The starting design was a 72-residue, three-helix minibinder against the transcriptional repressor SdpR.

Target sequence: MDAVLQALADPSRRVVLGILRDHEATAGELADALPIARPGVSRHLRVLREAGLVDVRQEAQRRIYRLRPEALIGIDAWLDDYRDLWIQRLDALHTEIARGKKDGT

Starting design: ESPEEIVKKAAEEIPELLEKIAEKYPRAKKLAEELKESQKFMYEIGSAIGSSKRQLSFYKEASKFLEKELEN

This is the structural model for those sequences.
Amino acid sequence: MDAVLQALADPSRRVVLGILRDHEATAGELADALPIARPGVSRHLRVLREAGLVDVRQEAQRRIYRLRPEALIGIDAWLDDYRDLWIQRLDALHTEIARGKKDGT
Amino acid sequence: ESPEEIVKKAAEEIPELLEKIAEKYPRAKKLAEELKESQKFMYEIGSAIGSSKRQLSFYKEASKFLEKELEN
Repeated sequence: MDAVLQALADPSRRVVLGILRDHEATAGELADALPIARPGVSRHLRVLREAGLVDVRQEAQRRIYRLRPEALIGIDAWLDDYRDLWIQRLDALHTEIARGKKDGT
Repeated sequence: ESPEEIVKKAAEEIPELLEKIAEKYPRAKKLAEELKESQKFMYEIGSAIGSSKRQLSFYKEASKFLEKELEN
């Protein structure tokens, strides 16, 4: 999970995943969607592949990248836990508001 | 209106609601600012991976809660 979260900390890698969620792509196609040079895209894809989020296959002379859907199950579960904690912090927010009303702050 | 559109609208509204709470209730300001930053992070990851059902219910619940806090 830590390698996955590190891979997702970069906004460009999140854009790459968003594209790959919709369809498979080559590094060139992904580069067209990002404001970074092609070697930077290849580095992002390597990080994503090493984190287990992306696969690559060879079709003739093309390398085709795809999202690994099984890896996303763990991230989605982690997000659900994080969302639940975020909601719990809304109770703390309510408490601070109520204390402020009582104290005039 | 699609679930994605509902989530996007709520994700845009929640930071504004939290900013209003931070301005109206100084005691809650720090926590409201922290909630704003963590919500943006959750939205970006959830959007990238195509999170859907819990994301929709989460944003509806969060929006309803924050709107209620501002009604008083």

The binder's second and third helices lay along the target helix carrying Tyr82, Arg83, Trp86, Leu90, Leu93 and Ile97. Binder Leu35, Met42 and Phe58 gathered around the target's Trp86. At one end, binder Phe41, Ile45 and Ile49 met a nonpolar patch including the target's Leu8, Ile75 and Trp78. At the other, binder Ile21 and Tyr25 rested against the target's Ile97.

All structures and outcomes here were computed, with each change judged from a predicted interface and none measured. Edits always refer to binder residues.

## Mutant 1

For Ser38→Asn + Arg54→Lys, predicted binding was on par with that of the starting design, which was kept. Position 38, in the second helix, moved its hydrogen bond from the target's Trp86 to Tyr82. Position 54, in the third, moved its salt bridge from the target's Asp84 to Asp80. Each traded one polar partner for another, which may explain the tie.

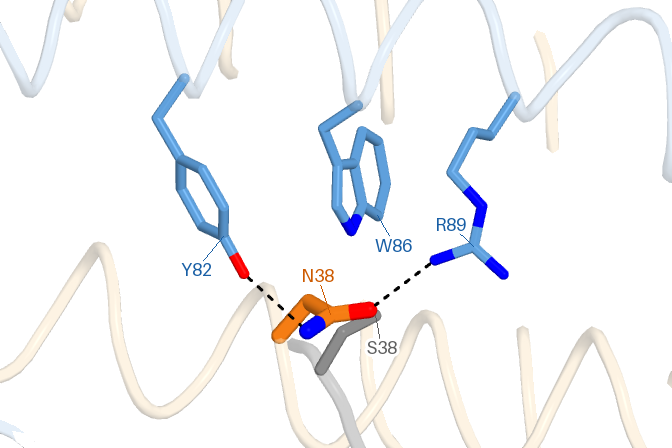
Ser38→Asn near target Tyr82, Trp86 and Arg89, with the old side chain gray, the new one orange and target residues blue. Each close-up shows one of several predicted models, with close polar atoms joined by dashes; the text follows the consensus of the predictions, so the two can differ.

## Mutant 2

Ala48→Leu + Ser57→Glu against the starting design was a predicted tie, and neither edit was kept. Near the end of the second helix, Ala48 had touched the target's Arg14. The longer leucine reached the target's Leu17 and made a backbone hydrogen bond to its Arg21. Position 57 had no steady partner either way.

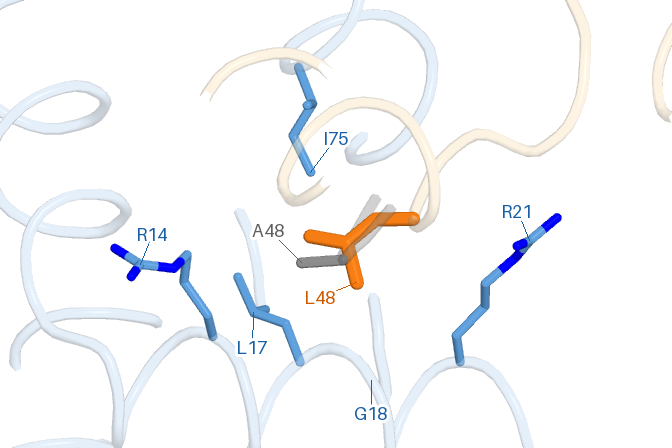
Ala48→Leu near target Arg14, Leu17 and Arg21.

## Mutant 3

Following Arg54→Trp + Glu61→Trp, predicted binding was reduced, and the pair was dropped. Trp54 leaned on the target's Arg83 but gave up the salt bridge to Asp84. Trp61 added the target's Leu90 to its contact with Ile87, while binder Glu34 lost its salt bridge to target Arg89. The added nonpolar surface apparently did not repay the lost charge pairs.

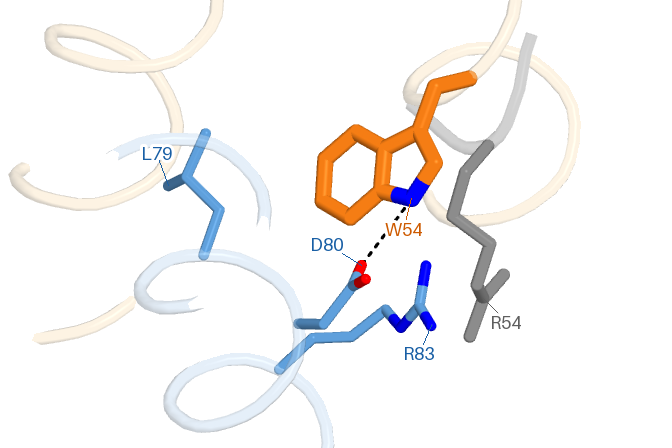
Arg54→Trp near target Leu79, Asp80 and Arg83, with the old binder laid onto the new pose.

## Mutant 4

With Glu13→Arg + Ala48→Leu + Arg54→Lys, modelled binding matched that of the starting design, which stayed in place. Leu48 again reached the target's Leu17, and Lys54 again paired with its Asp80. Position 13, in the first helix, made no lasting target contact with either charge.

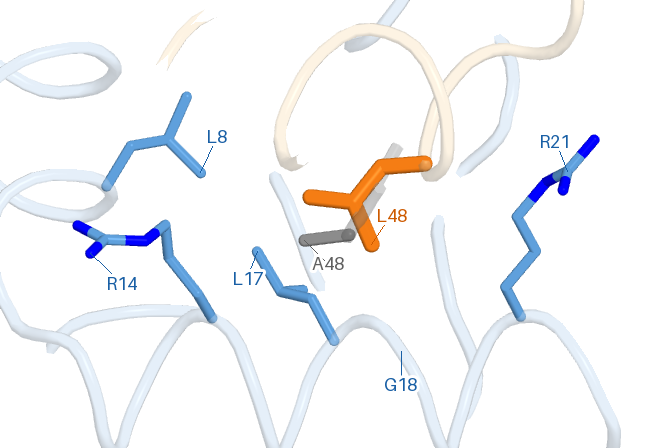
Ala48→Leu among target Leu8, Arg14, Leu17 and Arg21.

## Mutant 5

Tyr25→Phe + Lys30→Pro + Ser38→Asn drew level with the starting design in predicted binding and was set aside. In the loop after the first helix, Phe25 kept tyrosine's contacts with the target's Ile97 and Lys101, suggesting the hydroxyl was dispensable. Position 30 stayed off the interface, and Asn38 this time only grazed the target's Tyr82 and Trp86.

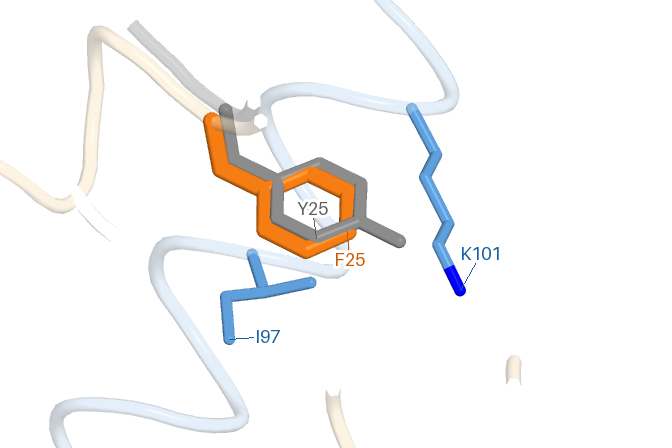
Tyr25→Phe beside target Ile97 and Lys101.

## Mutant 6

Following Ser38→Asn + Ala48→Leu + Arg54→Lys, predicted binding was enhanced, and this became the best design so far. Asn38 hydrogen-bonded to the target's Tyr82, Leu48 met its Leu17, and Lys54 now bridged both Asp76 and Asp80. Binder Phe41 gained contact with target Leu8, and binder Ile45 with target Arg14 and Trp78. Each edit had appeared in tied mutants, so the combination may have seated this end more snugly.

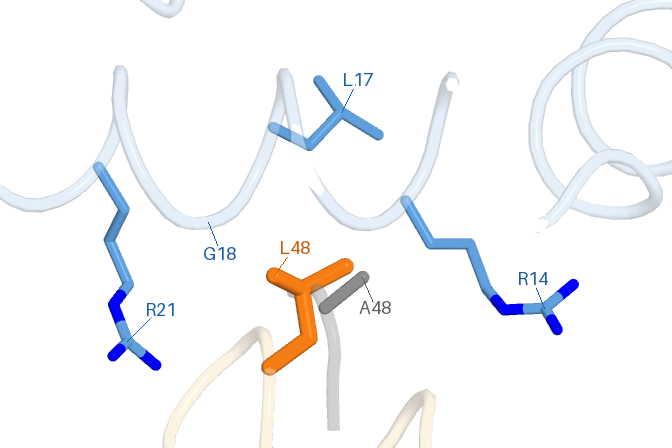
Ala48→Leu alongside target Arg14, Leu17, Gly18 and Arg21.

## Mutant 7

For Arg27→Ser + Ser47→Arg + Glu69→Leu, expected binding was on par with the best design so far, and nothing was carried forward. Ser27 replaced salt bridges to the target's Glu96 and Asp103 with a hydrogen bond to the Glu96 backbone. It also removed a positive charge near target Arg99, perhaps offsetting the loss. Arg47 kept the backbone bond to target Arg21. Leu69 traded a hydrogen bond to target His94 for added contact with Leu93.

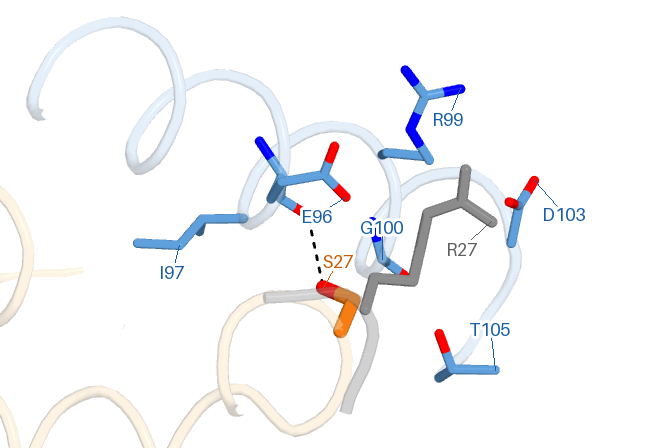
Arg27→Ser near target Glu96, Arg99 and Asp103.

## Mutant 8

Between Leu48→Gln + Ala62→Val and the best design so far, the predicted advantage went to the latter, which stood. Polar Gln48 left the target's Leu17 for Arg14. Val62, in the third helix, touched target Leu90 as well as Trp86, but binder Leu35 and Asn38 lost their hydrogen bonds to target Trp86 and Tyr82. Lost nonpolar contact or crowding at the tryptophan could be responsible.

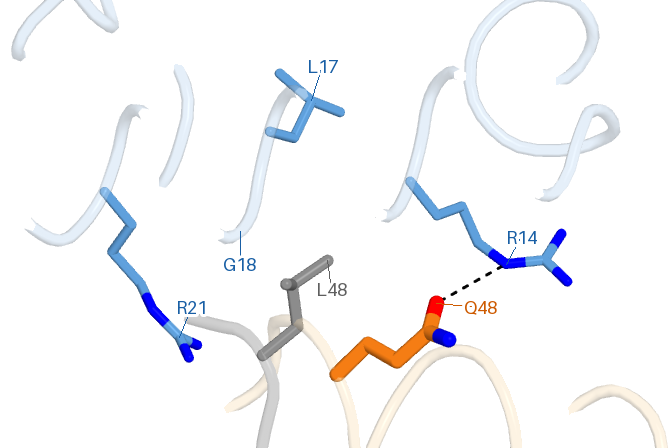
Leu48→Gln near target Arg14, Leu17 and Arg21.

## Mutant 9

Following Phe58→Tyr + Glu69→Asp, predicted binding was essentially unaltered, and neither edit was adopted. Tyr58 gained a hydrogen bond to the target's Asp84 but lost contact with Trp86, plausibly an even exchange. The shorter Asp69 still hydrogen-bonded to the target's His94.

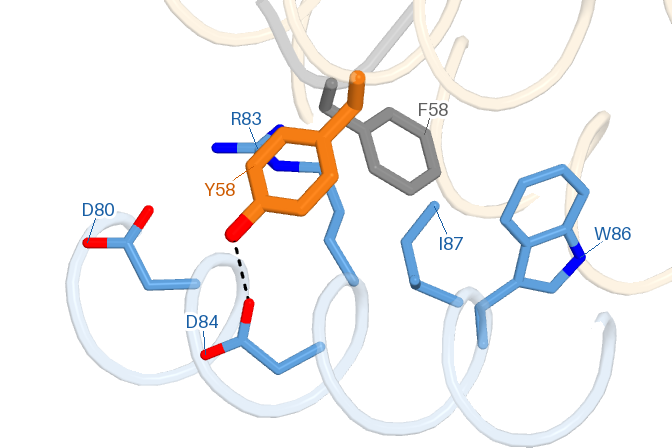
Phe58→Tyr among target Arg83, Asp84, Trp86 and Ile87.

## Mutant 10

With Ile14→Ala + Tyr25→Phe + Ser47→Lys, modelled binding was stronger than that of the best design so far, and all three were carried forward. Ala14 gave up contact with the target's Trp86, Phe25 stayed against its Ile97 and Lys101, and Lys47 only brushed its Arg21, without the backbone bond. Binder Glu44 also lost its salt bridge to target Arg14. These contacts did not explain the gain.

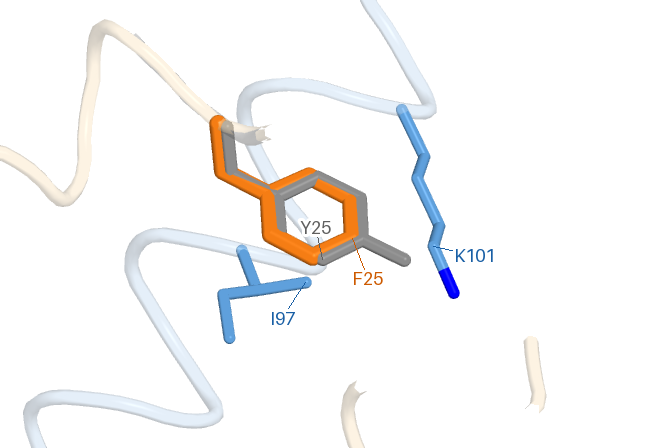
Tyr25→Phe next to target Ile97 and Lys101.

## Mutant 11

Asn38→Ser + Leu48→Ala + Lys54→Arg ceded the predicted advantage to the best design so far and was discarded. These edits restored the starting residues. Ser38 bonded to the target's Trp86 instead of Tyr82, and Ala48 scarcely reached its Leu17. Arg54 kept the bridge to target Asp76, lost Asp80 and sat near the like-charged Arg83. This supported the trio's value without separating its members.

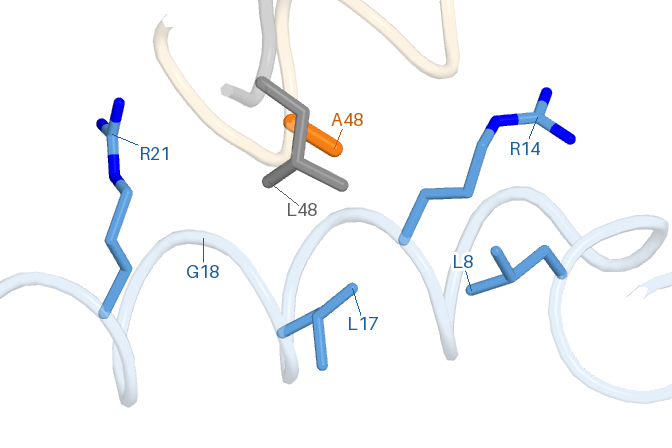
Leu48→Ala near target Arg14, Leu17 and Arg21.

## Mutant 12

Following Glu34→Leu + Leu48→Ala, computed binding was reduced, so both were dropped. Leu34, in the second helix, could not form glutamate's salt bridge with the target's Arg89. Ala48 still touched target Leu17 and kept the backbone bond to Arg21. That made the lost charge pair a plausible cause, although the smaller side chain at 48 may have contributed.

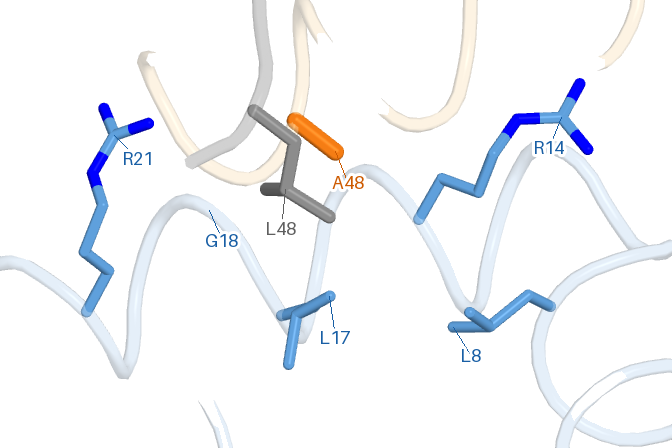
Leu48→Ala among target Leu8, Arg14, Leu17 and Gly18.

## Mutant 13

For Ala32→Met + Leu35→Ile, predicted binding was far weaker than that of the best design so far, which was retained. Met32 pressed against the target's Leu93, which alanine had hardly reached. Ile35 kept leucine's partners and added target Leu90, but binder Ile21 lost target Ile97. Extra bulk or isoleucine's branching near the backbone may have disturbed a close fit.

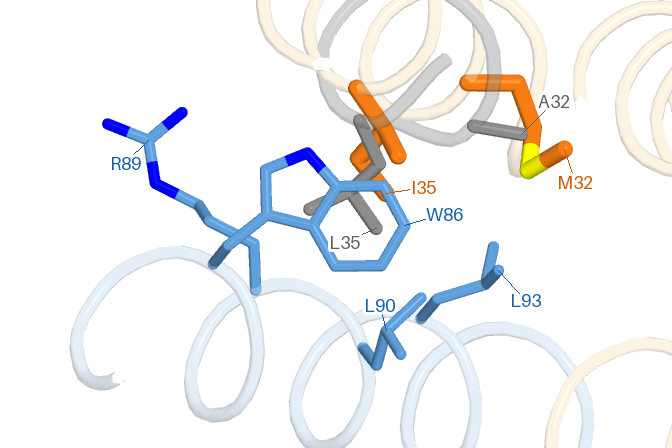
Leu35→Ile and Ala32→Met near target Trp86, Arg89, Leu90 and Leu93.

## Mutant 14

Gln39→His + Glu69→Gln held the predicted advantage over the best design so far and replaced it. His39 lay against the target's Trp86, as glutamine had. Gln69, late in the third helix, kept the hydrogen bond to target His94 and the contact with Ile97. A ring beside the tryptophan or the removal of a charge might have helped, but the contacts showed no clear cause.

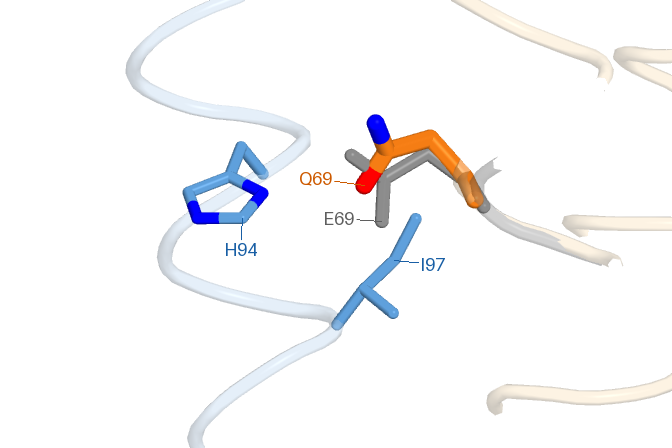
Glu69→Gln beside target His94 and Ile97.

## Mutant 15

Following Ile21→Leu + Leu31→Phe + Lys54→Asn, predicted binding was sharply reduced, and the set was dropped. Leu21 largely withdrew from the target's Leu93 and Ile97, while the larger Phe31 added target Glu96 to Ala92 and Leu93. Neutral Asn54 replaced the salt bridges to target Asp76 and Asp80 with a hydrogen bond to Asp80. Binder Phe41 also lost target Leu8 and Ala9, so both ends appeared to loosen.

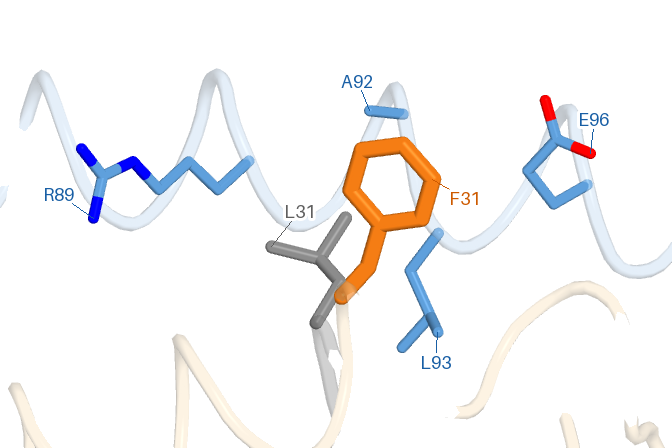
Leu31→Phe near target Ala92, Leu93 and Glu96.

## Mutant 16

With Leu18→Ile + Ile49→Val + Glu61→Thr, expected binding was weaker than that of the best design so far, which stood. The shorter Val49 kept the target's Ile75 and Asp76 but no longer reached Leu72. Positions 18 and 61 had little target contact before or after. Binder Asn38 and Phe41 both lost target Tyr82, suggesting a less secure second helix.

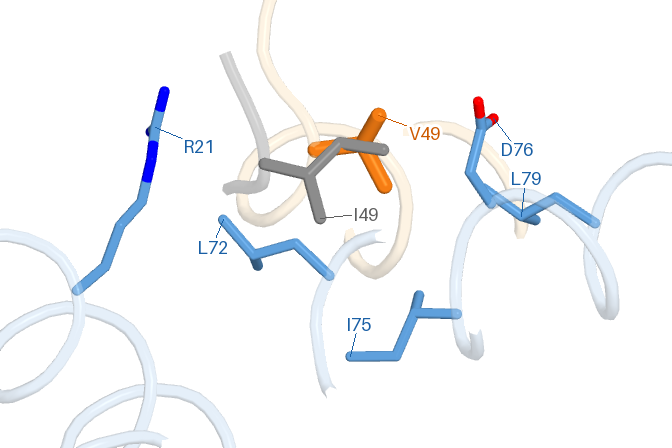
Ile49→Val near target Leu72, Ile75 and Asp76.

## Mutant 17

Leu35→Lys + Phe41→Leu + Ala62→Val fell far behind the best design so far in predicted binding and was not kept. Phe41 had spanned the target's Leu5, Leu8, Ala9, Trp78 and Tyr82, a patch leucine hardly reached. Lys35 stayed by target Trp86 but lost Arg89 and Leu93, bringing charge into nonpolar surroundings. Val62 still touched target Trp86, and binder Glu34 lost its salt bridge. Any of these could have contributed.

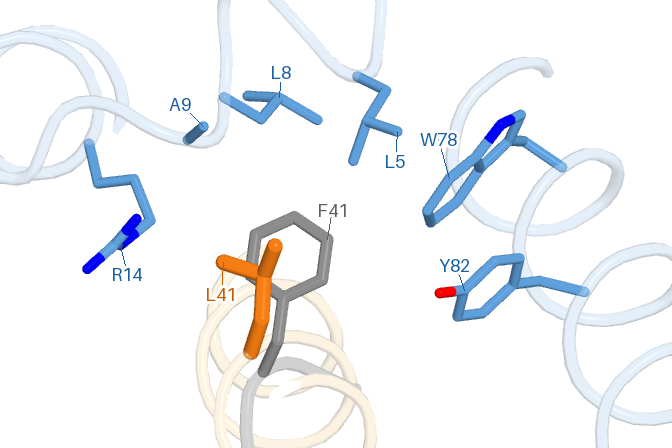
Phe41→Leu near target Leu5, Leu8, Ala9, Trp78 and Tyr82.

## Mutant 18

Following Arg27→Leu + Glu34→Ala + Phe65→His, modelled binding was greatly reduced, and the edits were dropped. Leu27 lost the salt bridges to the target's Glu96 and Asp103, and Ala34 lost the one to Arg89. His65 offered target Leu90 a more polar ring. Since mutant 7 had tolerated serine at 27, losing that arginine was probably not the whole explanation.

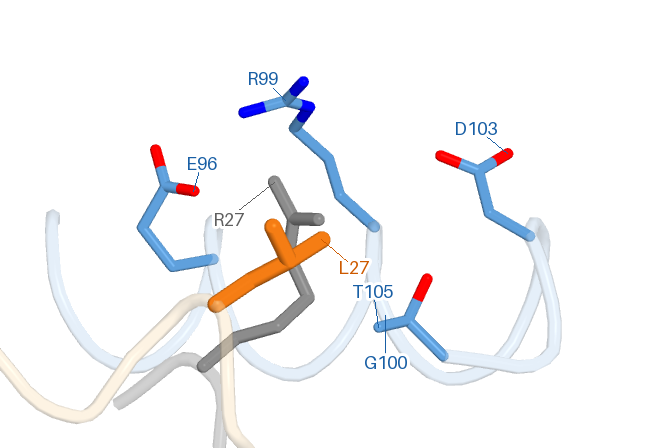
Arg27→Leu near target Glu96, Arg99 and Asp103.

## Mutant 19

For Leu18→Gly + Ile21→Arg, predicted binding was far weaker than that of the best design so far, and neither edit was kept. The mutant could not be placed reliably on the target, so its contacts were unknown. Binder Ile21 had rested on the target's nonpolar Leu93 and Ile97, an unpromising place for arginine. Glycine at 18 may also have destabilized the first helix.

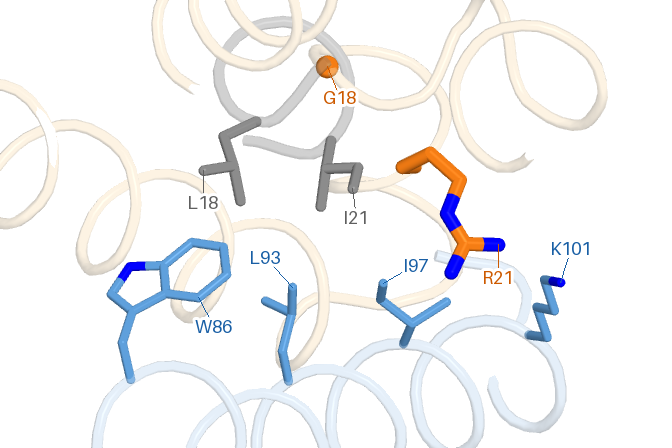
Ile21→Arg and Leu18→Gly near target Trp86, Leu93 and Ile97, with the mutant laid onto the earlier design's pose.

## The resulting design

The best design overall was mutant 14, carrying Ile14→Ala + Tyr25→Phe + Ser38→Asn + Gln39→His + Ser47→Lys + Ala48→Leu + Arg54→Lys + Glu69→Gln. Its interface was modelled confidently, and its predicted binding was far stronger than the starting design's.

Final design: ESPEEIVKKAAEEAPELLEKIAEKFPRAKKLAEELKENHKFMYEIGKLIGSSKKQLSFYKEASKFLEKQLEN

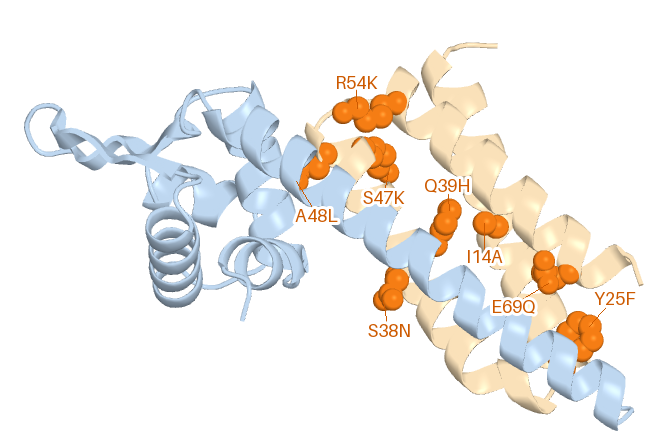
The whole final complex, with the target pale blue, the binder pale orange and side chains that differ from the start as orange spheres.

## What SdpR wants from a binder

The predictions favored close nonpolar cover of the target's long helix. Binder Leu35, Met42, Phe58 and a small Ala62 surrounded target Trp86, with His39 alongside. Binder Ile21, Phe25, Leu31 and Phe65 continued that cover over target Leu90, Leu93 and Ile97. At the opposite end, the favored arrangement put an aromatic ring at binder position 41 and large aliphatic side chains at 45, 48 and 49.

Among polar contacts, the predictions favored binder Glu34 facing target Arg89, Lys54 between target Asp76 and Asp80, Asn38 at target Tyr82, and Gln69 at target His94. Binder positions 27, 47 and 69 accepted varied chemistry.

Mutants fared worse with charge at 21 or 35, added bulk at 32 or 62, smaller side chains at 41, 48 or 49, or no charge at 34 or 54. Even the conservative swaps Leu35→Ile and Ile21→Leu appeared in large predicted losses. Every mutant combined edits, so these preferences remain inferences about individual positions.